Biochemist: A glycine, with no side chain to offer, sits among bulky hydrophobic residues in one helix of our target, a VanZ family protein from Chlorobiales.

The target sequence is: MSKKFWINQFPAILAALTIFVLSSIHGDSFPKVESMFAMDKLVHSVMYAGFTFVINHAFYHQNRYSYLKQNWIICSMLAAILFGISDETHQFFVPHRSCDVMDLNADLLGIFFATFVFWRFPTKKI

The starting minibinder, 68 residues long, is: DEKKKKLKKLIKKFLFKIKLEIIEFLIELIAAMYDGDEKKFIKATKKFIKELIRLIKEYKRKVKKVKQ

How should I read your answers?

Structural biologist: Every structure and every effect of a swap is inferred from computer prediction, and none is measured. Swaps are always in the binder, and each candidate is compared with the reference, the best design so far. We begin with the starting sequence, which the model cannot place confidently on the target.

Biochemist: Is this binder improved by p.Ile18Glu and p.Tyr34Val in its first helix, with p.Phe48Tyr in its second?

Structural biologist: The old residues have no assignable partners. It appears not; predicted binding stays about the same. The placement remains uncertain, and we keep the reference.

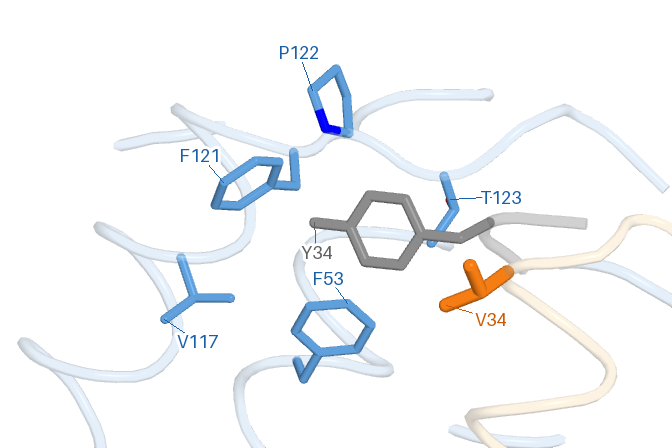
The p.Tyr34Val swap with target Phe53, Phe121 and Thr123, showing the old side chain in gray, the new in orange and target residues in blue. These views use one predicted model apiece and draw its polar contacts as dashes; a bond that most other predictions lack is treated as absent in the text.

Biochemist: Do p.Lys12Ser, p.Leu15Val and p.Tyr34Leu, all in the first helix, tend to improve or spoil binding?

Structural biologist: They seem to do neither in the prediction. Contacts are unreliable before and after, so the reference stays.

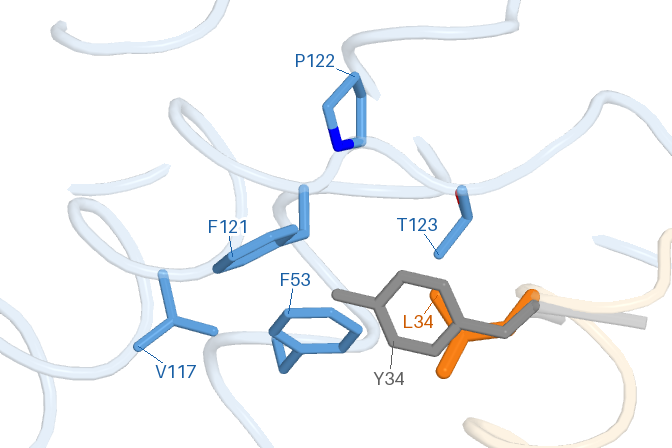
The p.Tyr34Leu swap with target Phe53, Phe121 and Thr123.

Biochemist: Suppose that helix carries p.Lys8Asn, p.Lys19Trp and p.Leu20Ile. Would the binder be poorer?

Structural biologist: No, it is predicted to be about as good as before. Trading lysines for neutral residues gives no settled arrangement, and the swaps are dropped.

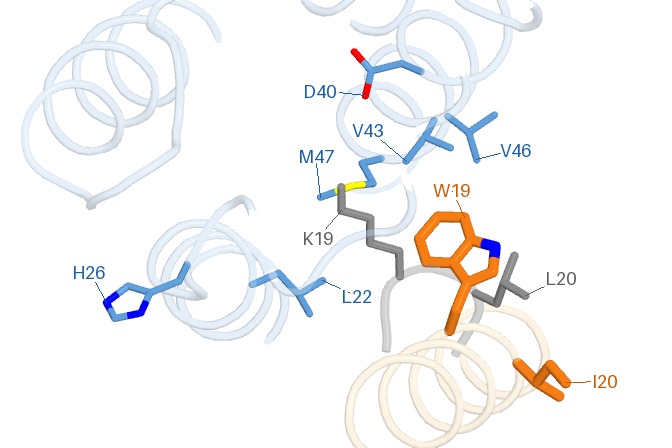
The p.Lys19Trp and p.Leu20Ile swaps with target Leu22, Asp40 and Met47.

Biochemist: Does a candidate with p.Lys12Trp, p.Leu15Met and, in the second helix, p.Glu38Tyr gain or lose affinity?

Structural biologist: Neither; computed affinity is roughly conserved. Even with added aromatic surface, the binder finds no definite site. The reference stands.

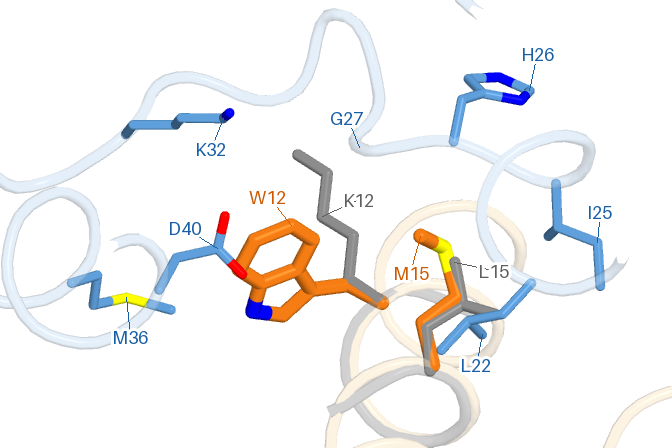
The p.Lys12Trp and p.Leu15Met swaps with target Leu22, Ile25 and His26.

Biochemist: True or false: p.Phe14Thr and p.Ile22Phe in the first helix, with p.Phe41Val in the second, weaken binding.

Structural biologist: False; predicted binding becomes far stronger, and this is our new reference. Binder Phe22 settles against target Ala15, Thr18, Ile19 and Met47, and Val41 meets target Ile7. Thr14 has no consistent partner. The broad ring plausibly anchors the binder on that largely hydrophobic patch, though the three swaps share the credit.

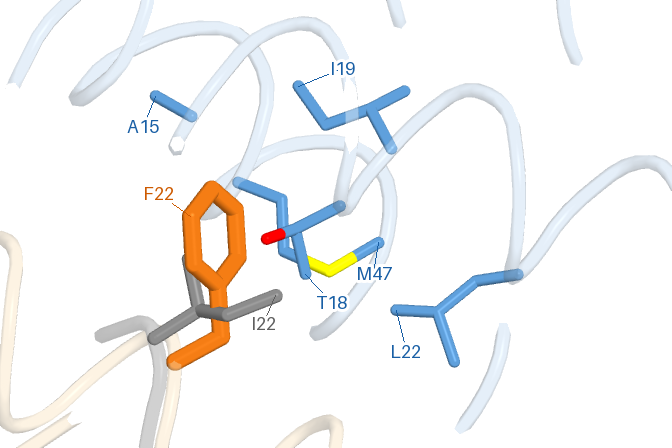
The p.Ile22Phe swap with target Ala15, Thr18, Ile19 and Met47.

Biochemist: Is the binder improved by p.Ile30Lys, p.Glu38Asp and p.Ile42Val?

Structural biologist: Ile30, in the first helix, rests on target Phe53. In the second, Glu38 forms a salt bridge with target Lys4 and leans on target Ile7, which Ile42 grazes. It appears not; predicted binding worsens, so the reference stays. Lys30 still meets Phe53 and Val42 still grazes Ile7, but Asp38 loses the bridge while touching target Ile7 and Ile126. A shorter acid and a charge on a hydrophobic surface could each cost something.

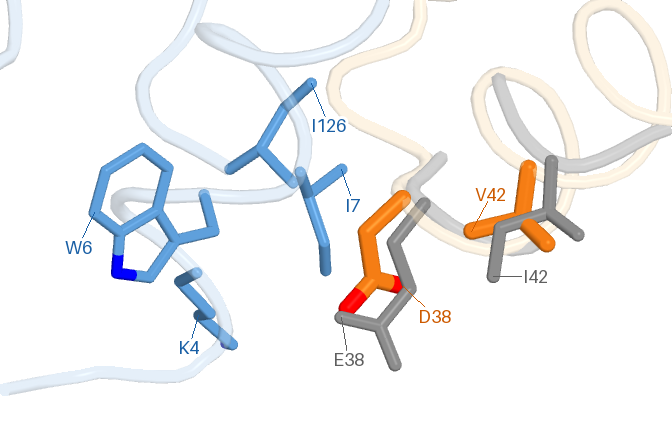
The p.Glu38Asp and p.Ile42Val swaps with target Lys4, Ile7 and Ile126.

Biochemist: Do p.Phe16Ile and p.Phe25Ile tend to help or hurt?

Structural biologist: In the first helix, Phe16 touches target Met39, and Phe25 covers target Pro11 and Leu14. The swaps seem to do neither to predicted binding, and are not kept. Ile16 shifts to target Met36 and Asp40, while the binder's Ile25 has no regular partner. Neither ring looks essential, although contacts gained elsewhere may compensate.

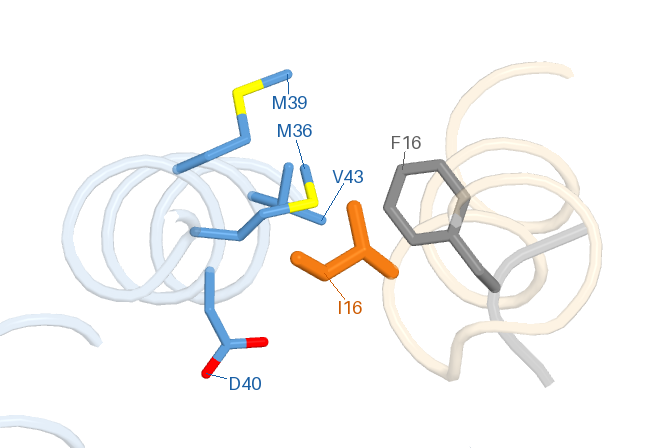
The p.Phe16Ile swap with target Met36, Met39 and Asp40.

Biochemist: Suppose the second helix has p.Ile42Glu and p.Ile56Leu. Is the binder poorer?

Structural biologist: Ile42 only brushes target Ile7, and Ile56 has no lasting contact. No, it is modelled as about equally good, and the reference holds. Neither new residue engages the target steadily, so probably little is at stake.

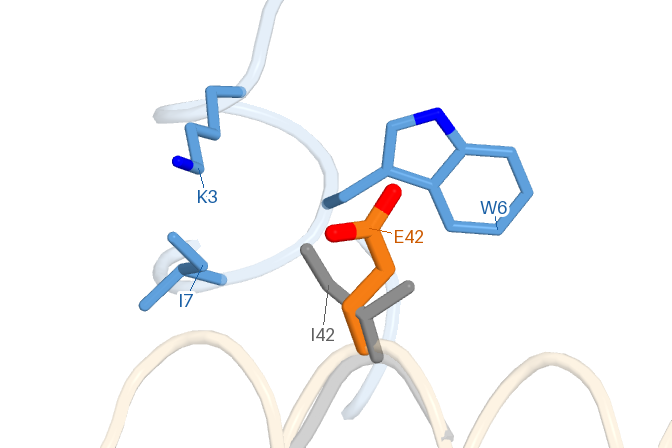
The p.Ile42Glu swap with target Lys3, Trp6 and Ile7.

Biochemist: Do p.Lys12Ser and p.Phe48His together gain or lose affinity?

Structural biologist: Lys12 lies against target Ser29 and Phe30, and Phe48 against target Leu14 and Thr18. The candidate gains predicted affinity and becomes the reference. Neither new residue holds a steady contact, but binder Met33 reaches target Pro11, and Ile56 and Tyr59 engage target Ile25, the tyrosine by a backbone hydrogen bond. Smaller side chains may let the helices reseat.

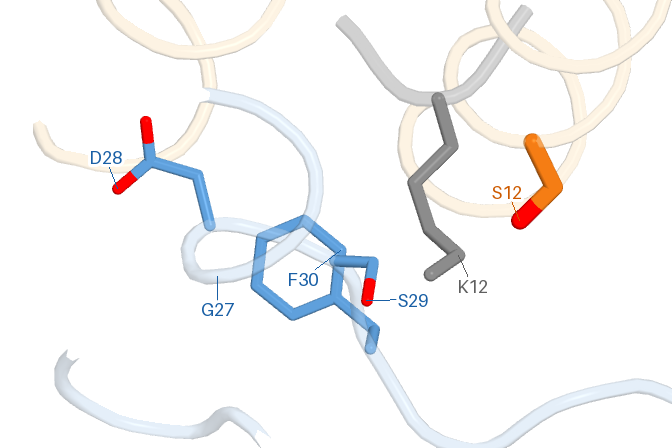
The p.Lys12Ser swap with target Ser29 and Phe30.

Biochemist: True or false: p.Tyr34Leu with p.Ile42Glu makes a weaker binder.

Structural biologist: Tyr34, ending the first helix, touches target Phe53, Phe121 and Thr123 and hydrogen-bonds to the Phe121 backbone; Ile42 skims target Ile7. True, it is predicted to be weaker, and we discard it. Glu42 still skims Ile7, but Leu34 keeps only Thr123. Since Glu42 is tolerated in an earlier candidate, I suspect leucine, whose side chain cannot donate a hydrogen bond.

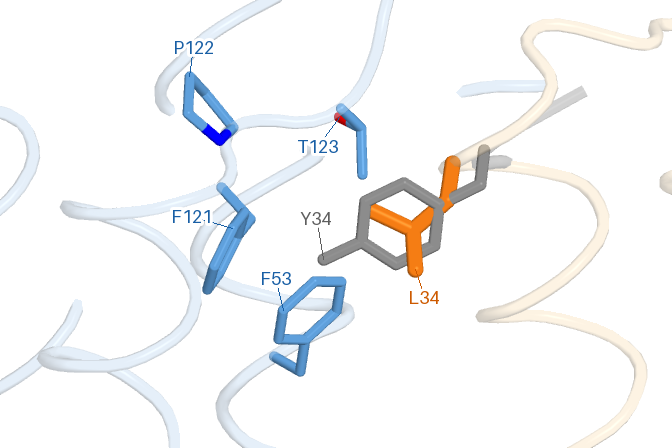
The p.Tyr34Leu swap with target Phe53, Phe121 and Thr123.

Biochemist: Is the binder improved by p.Phe22Thr and p.Ile30Met?

Structural biologist: Phe22 spans target Ala15, Thr18, Ile19 and Met47, and Ile30 sits on target Phe53. It appears not; predicted binding worsens sharply, and the reference stays. Met30 retains Phe53, but Thr22 reaches only Thr18. A small polar residue probably leaves the patch uncovered, though methionine may contribute to the loss.

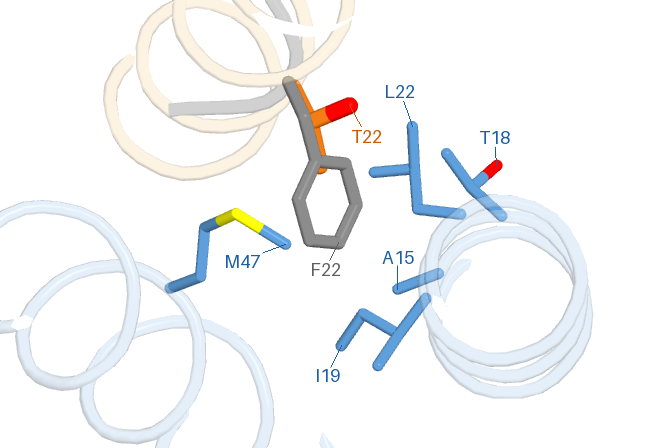
The p.Phe22Thr swap with target Ala15, Thr18, Ile19 and Met47.

Biochemist: Do p.Lys8Glu, p.Phe16Tyr and p.Tyr34Leu tend to improve or spoil things?

Structural biologist: Lys8 touches target Phe30, Phe16 touches target Met36, Met39 and Val43, and Tyr34 has its packing and its bond to target Phe121. They tend to spoil predicted binding, so none is kept. Glu8 hardly reaches Phe30, Tyr16 retains just Met36, and Leu34 just Thr123. The missing hydrogen bond is again a plausible cause, among several.

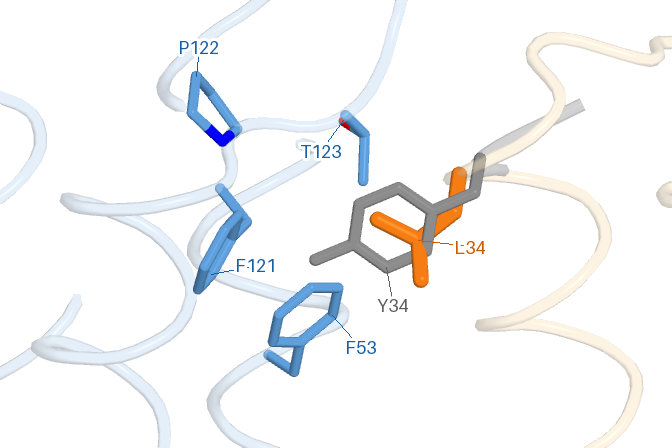
The p.Tyr34Leu swap with target Phe53, Phe121 and Thr123.

Biochemist: Suppose we have p.Met33His and p.Ile56Phe. Would binding be poorer?

Structural biologist: Met33 nestles among target Pro11, Val54, His57 and Thr123, with a backbone-to-backbone hydrogen bond to target Lys124. Ile56 meets target Ile25. Yes, far poorer by prediction, and the reference stands. His33 hydrogen-bonds to target His57 and the Ile7 backbone, but loses Pro11, Val54 and Lys124. Phe56 moves to target Val21. The new polar bonds probably cannot replace methionine's flexible, nonpolar fit, although the bulkier Phe56 may share the blame.

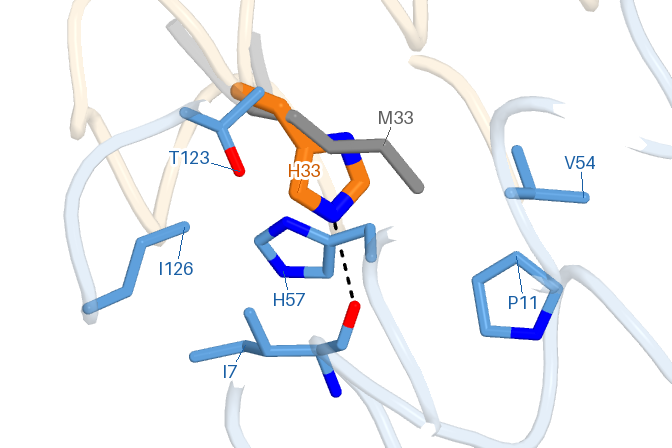
The p.Met33His swap with target Ile7, Pro11, Val54 and His57.

Biochemist: With p.Lys8Arg, p.Leu26Met and p.Ile30Asn, is affinity gained or lost?

Structural biologist: The old residues touch target Phe30, Gly50 and Phe53, respectively; Gly50 is your glycine. Predicted affinity is lost, and we keep the reference. Those contacts all persist, and Met26 adds target Ala15, but binder Met33 slips off target Pro11. Polar asparagine may suit Phe53 poorly.

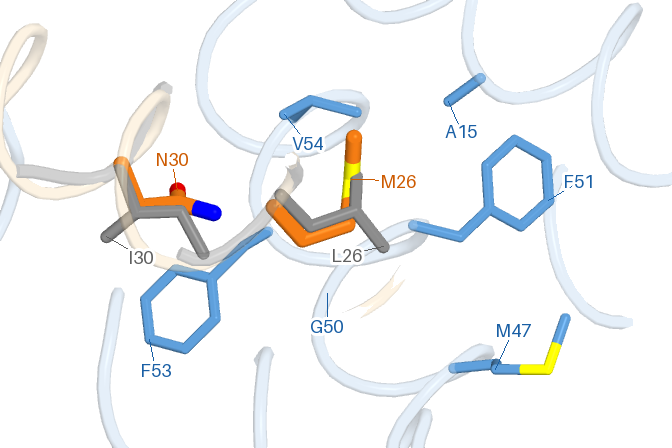
The p.Leu26Met and p.Ile30Asn swaps with target Ala15, Gly50 and Phe53.

Biochemist: True or false: p.Ile30Ser and p.Glu38Met weaken the binder.

Structural biologist: Ile30 leans on target Phe53, and Glu38 now lies along target Ile7 and Ile126. True, it is predicted to be much weaker, so the reference stays. Both replacements keep those partners, so contacts alone explain little. Serine offers less hydrophobic surface, and methionine has no charge for the nearby target lysines.

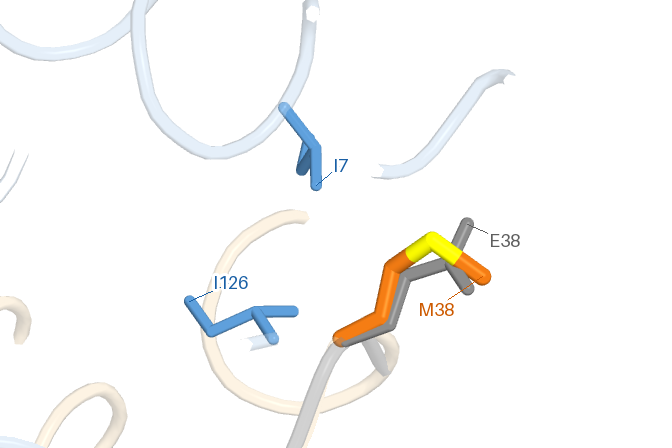
The p.Glu38Met swap with target Ile7 and Ile126.

Biochemist: Is the binder improved by p.Lys8Arg, p.Ile30Leu and p.Glu38Ser?

Structural biologist: Lys8 meets target Phe30, Ile30 target Phe53, and Glu38 target Ile7 and Ile126. It appears not; modelled binding falls steeply, and all three are dropped. Arg8 loses its partner, Ser38 keeps only Ile7, and Leu30 stays on Phe53. Isoleucine's particular shape may matter, or glutamate's length and charge; I cannot separate them.

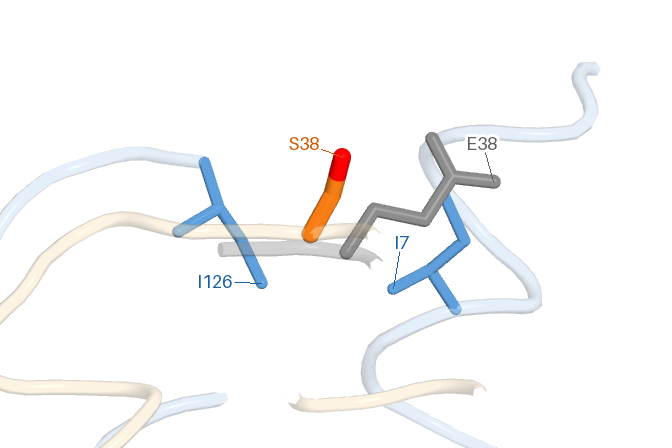
The p.Glu38Ser swap with target Ile7 and Ile126.

Biochemist: Do p.Leu15Val and p.Glu28Asn, in the first helix, tend to help or hurt?

Structural biologist: Leu15 touches target His26, and Glu28 has no stable partner. They tend to help predicted binding, giving a new reference. Val15 contacts both target Ile25 and His26, while Asn28 stays unengaged. Binder Lys19 gains target Leu22, Leu29 gains target Val54, and Glu38 bridges to target Lys4, though some other contacts fade. Compact valine may seat the helix better, but removing a charge could also matter.

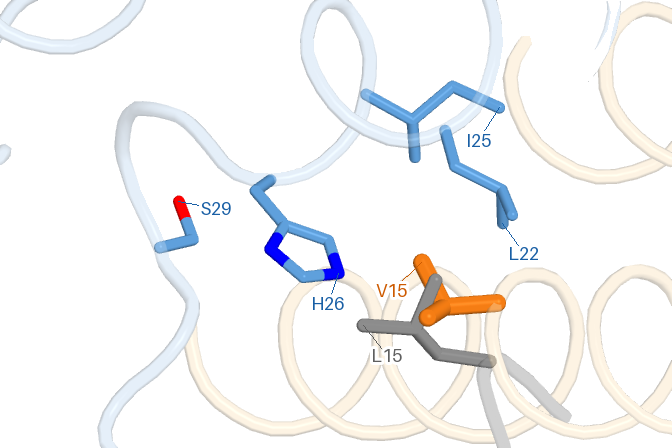
The p.Leu15Val swap with target Ile25 and His26.

Biochemist: Suppose p.Phe16Tyr, p.Tyr34Lys and p.Ile56Leu are present. Is the binder poorer?

Structural biologist: Phe16 now lacks a steady partner, Tyr34 touches target Phe53, Phe121 and Thr123 and bonds to the Phe121 backbone, and Ile56 grazes target Val21. No, it is predicted to be better, and becomes the reference. Tyr16 stays free, and Leu56 sits more fully on Val21. Lys34 keeps Thr123 and the backbone bond, while binder Glu38 switches to target Lys3. Set beside the leucine candidates, this suggests position 34 needs a hydrogen-bond donor more than a ring.

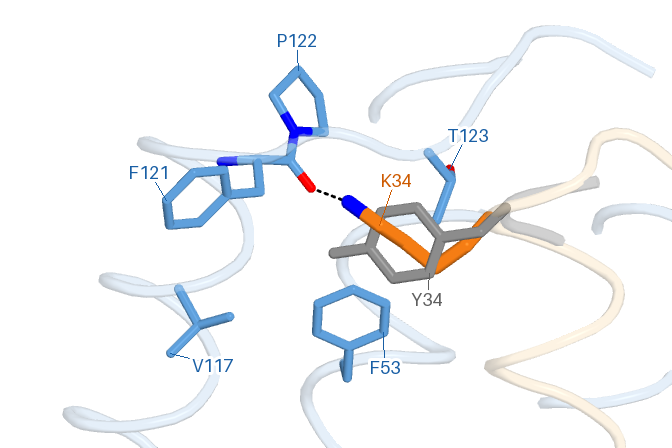
The p.Tyr34Lys swap with target Phe53, Phe121 and Thr123.

Biochemist: Which design comes out best overall?

Structural biologist: That last candidate, with a confidently modelled interface and far better predicted binding than the start.

Its sequence is: DEKKKKLKKLISKTVYKIKLEFIEFLINLIAAMKDGDEKKVIKATKKHIKELIRLLKEYKRKVKKVKQ

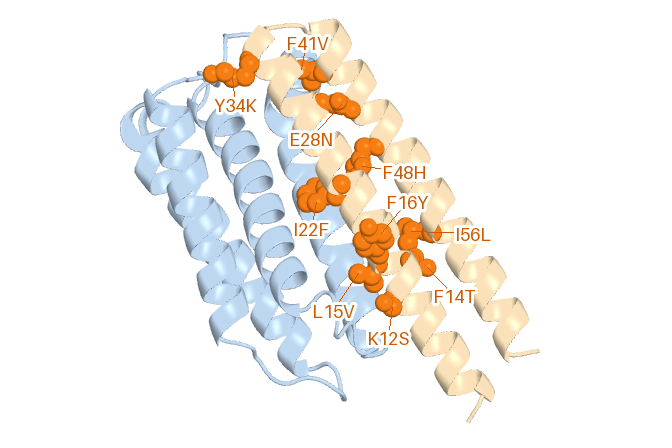
The final complex, with the target pale blue, the binder pale orange and side chains that differ from the start as orange spheres.

Biochemist: So what does this target want from a binder?

Structural biologist: The predictions favor a largely hydrophobic stripe on the binder's first helix. It needs a large ring at 22 over target Ala15, Thr18, Ile19 and Met47, a compact nonpolar residue at 15 by target Ile25 and His26, and flexible methionine at 33 by target Pro11 and His57. Binder Leu26 and Ile30 cover target Gly50, with Ile30 also on target Phe53. From the second helix, Val41 meets target Ile7 and Leu56 target Val21.

Polar contacts complete the modelled fit: a long donor at 34 for the target's Phe121 backbone, Glu38 for target Lys3 or Lys4, Lys19 for target Asp40, and His48 for target Thr18.

The predictions argue against a small residue at 22, histidine at 33, leucine at 34, and replacing Ile30 or Glu38 once the binder is seated. Since every swap comes with others, each single-position preference remains an inference.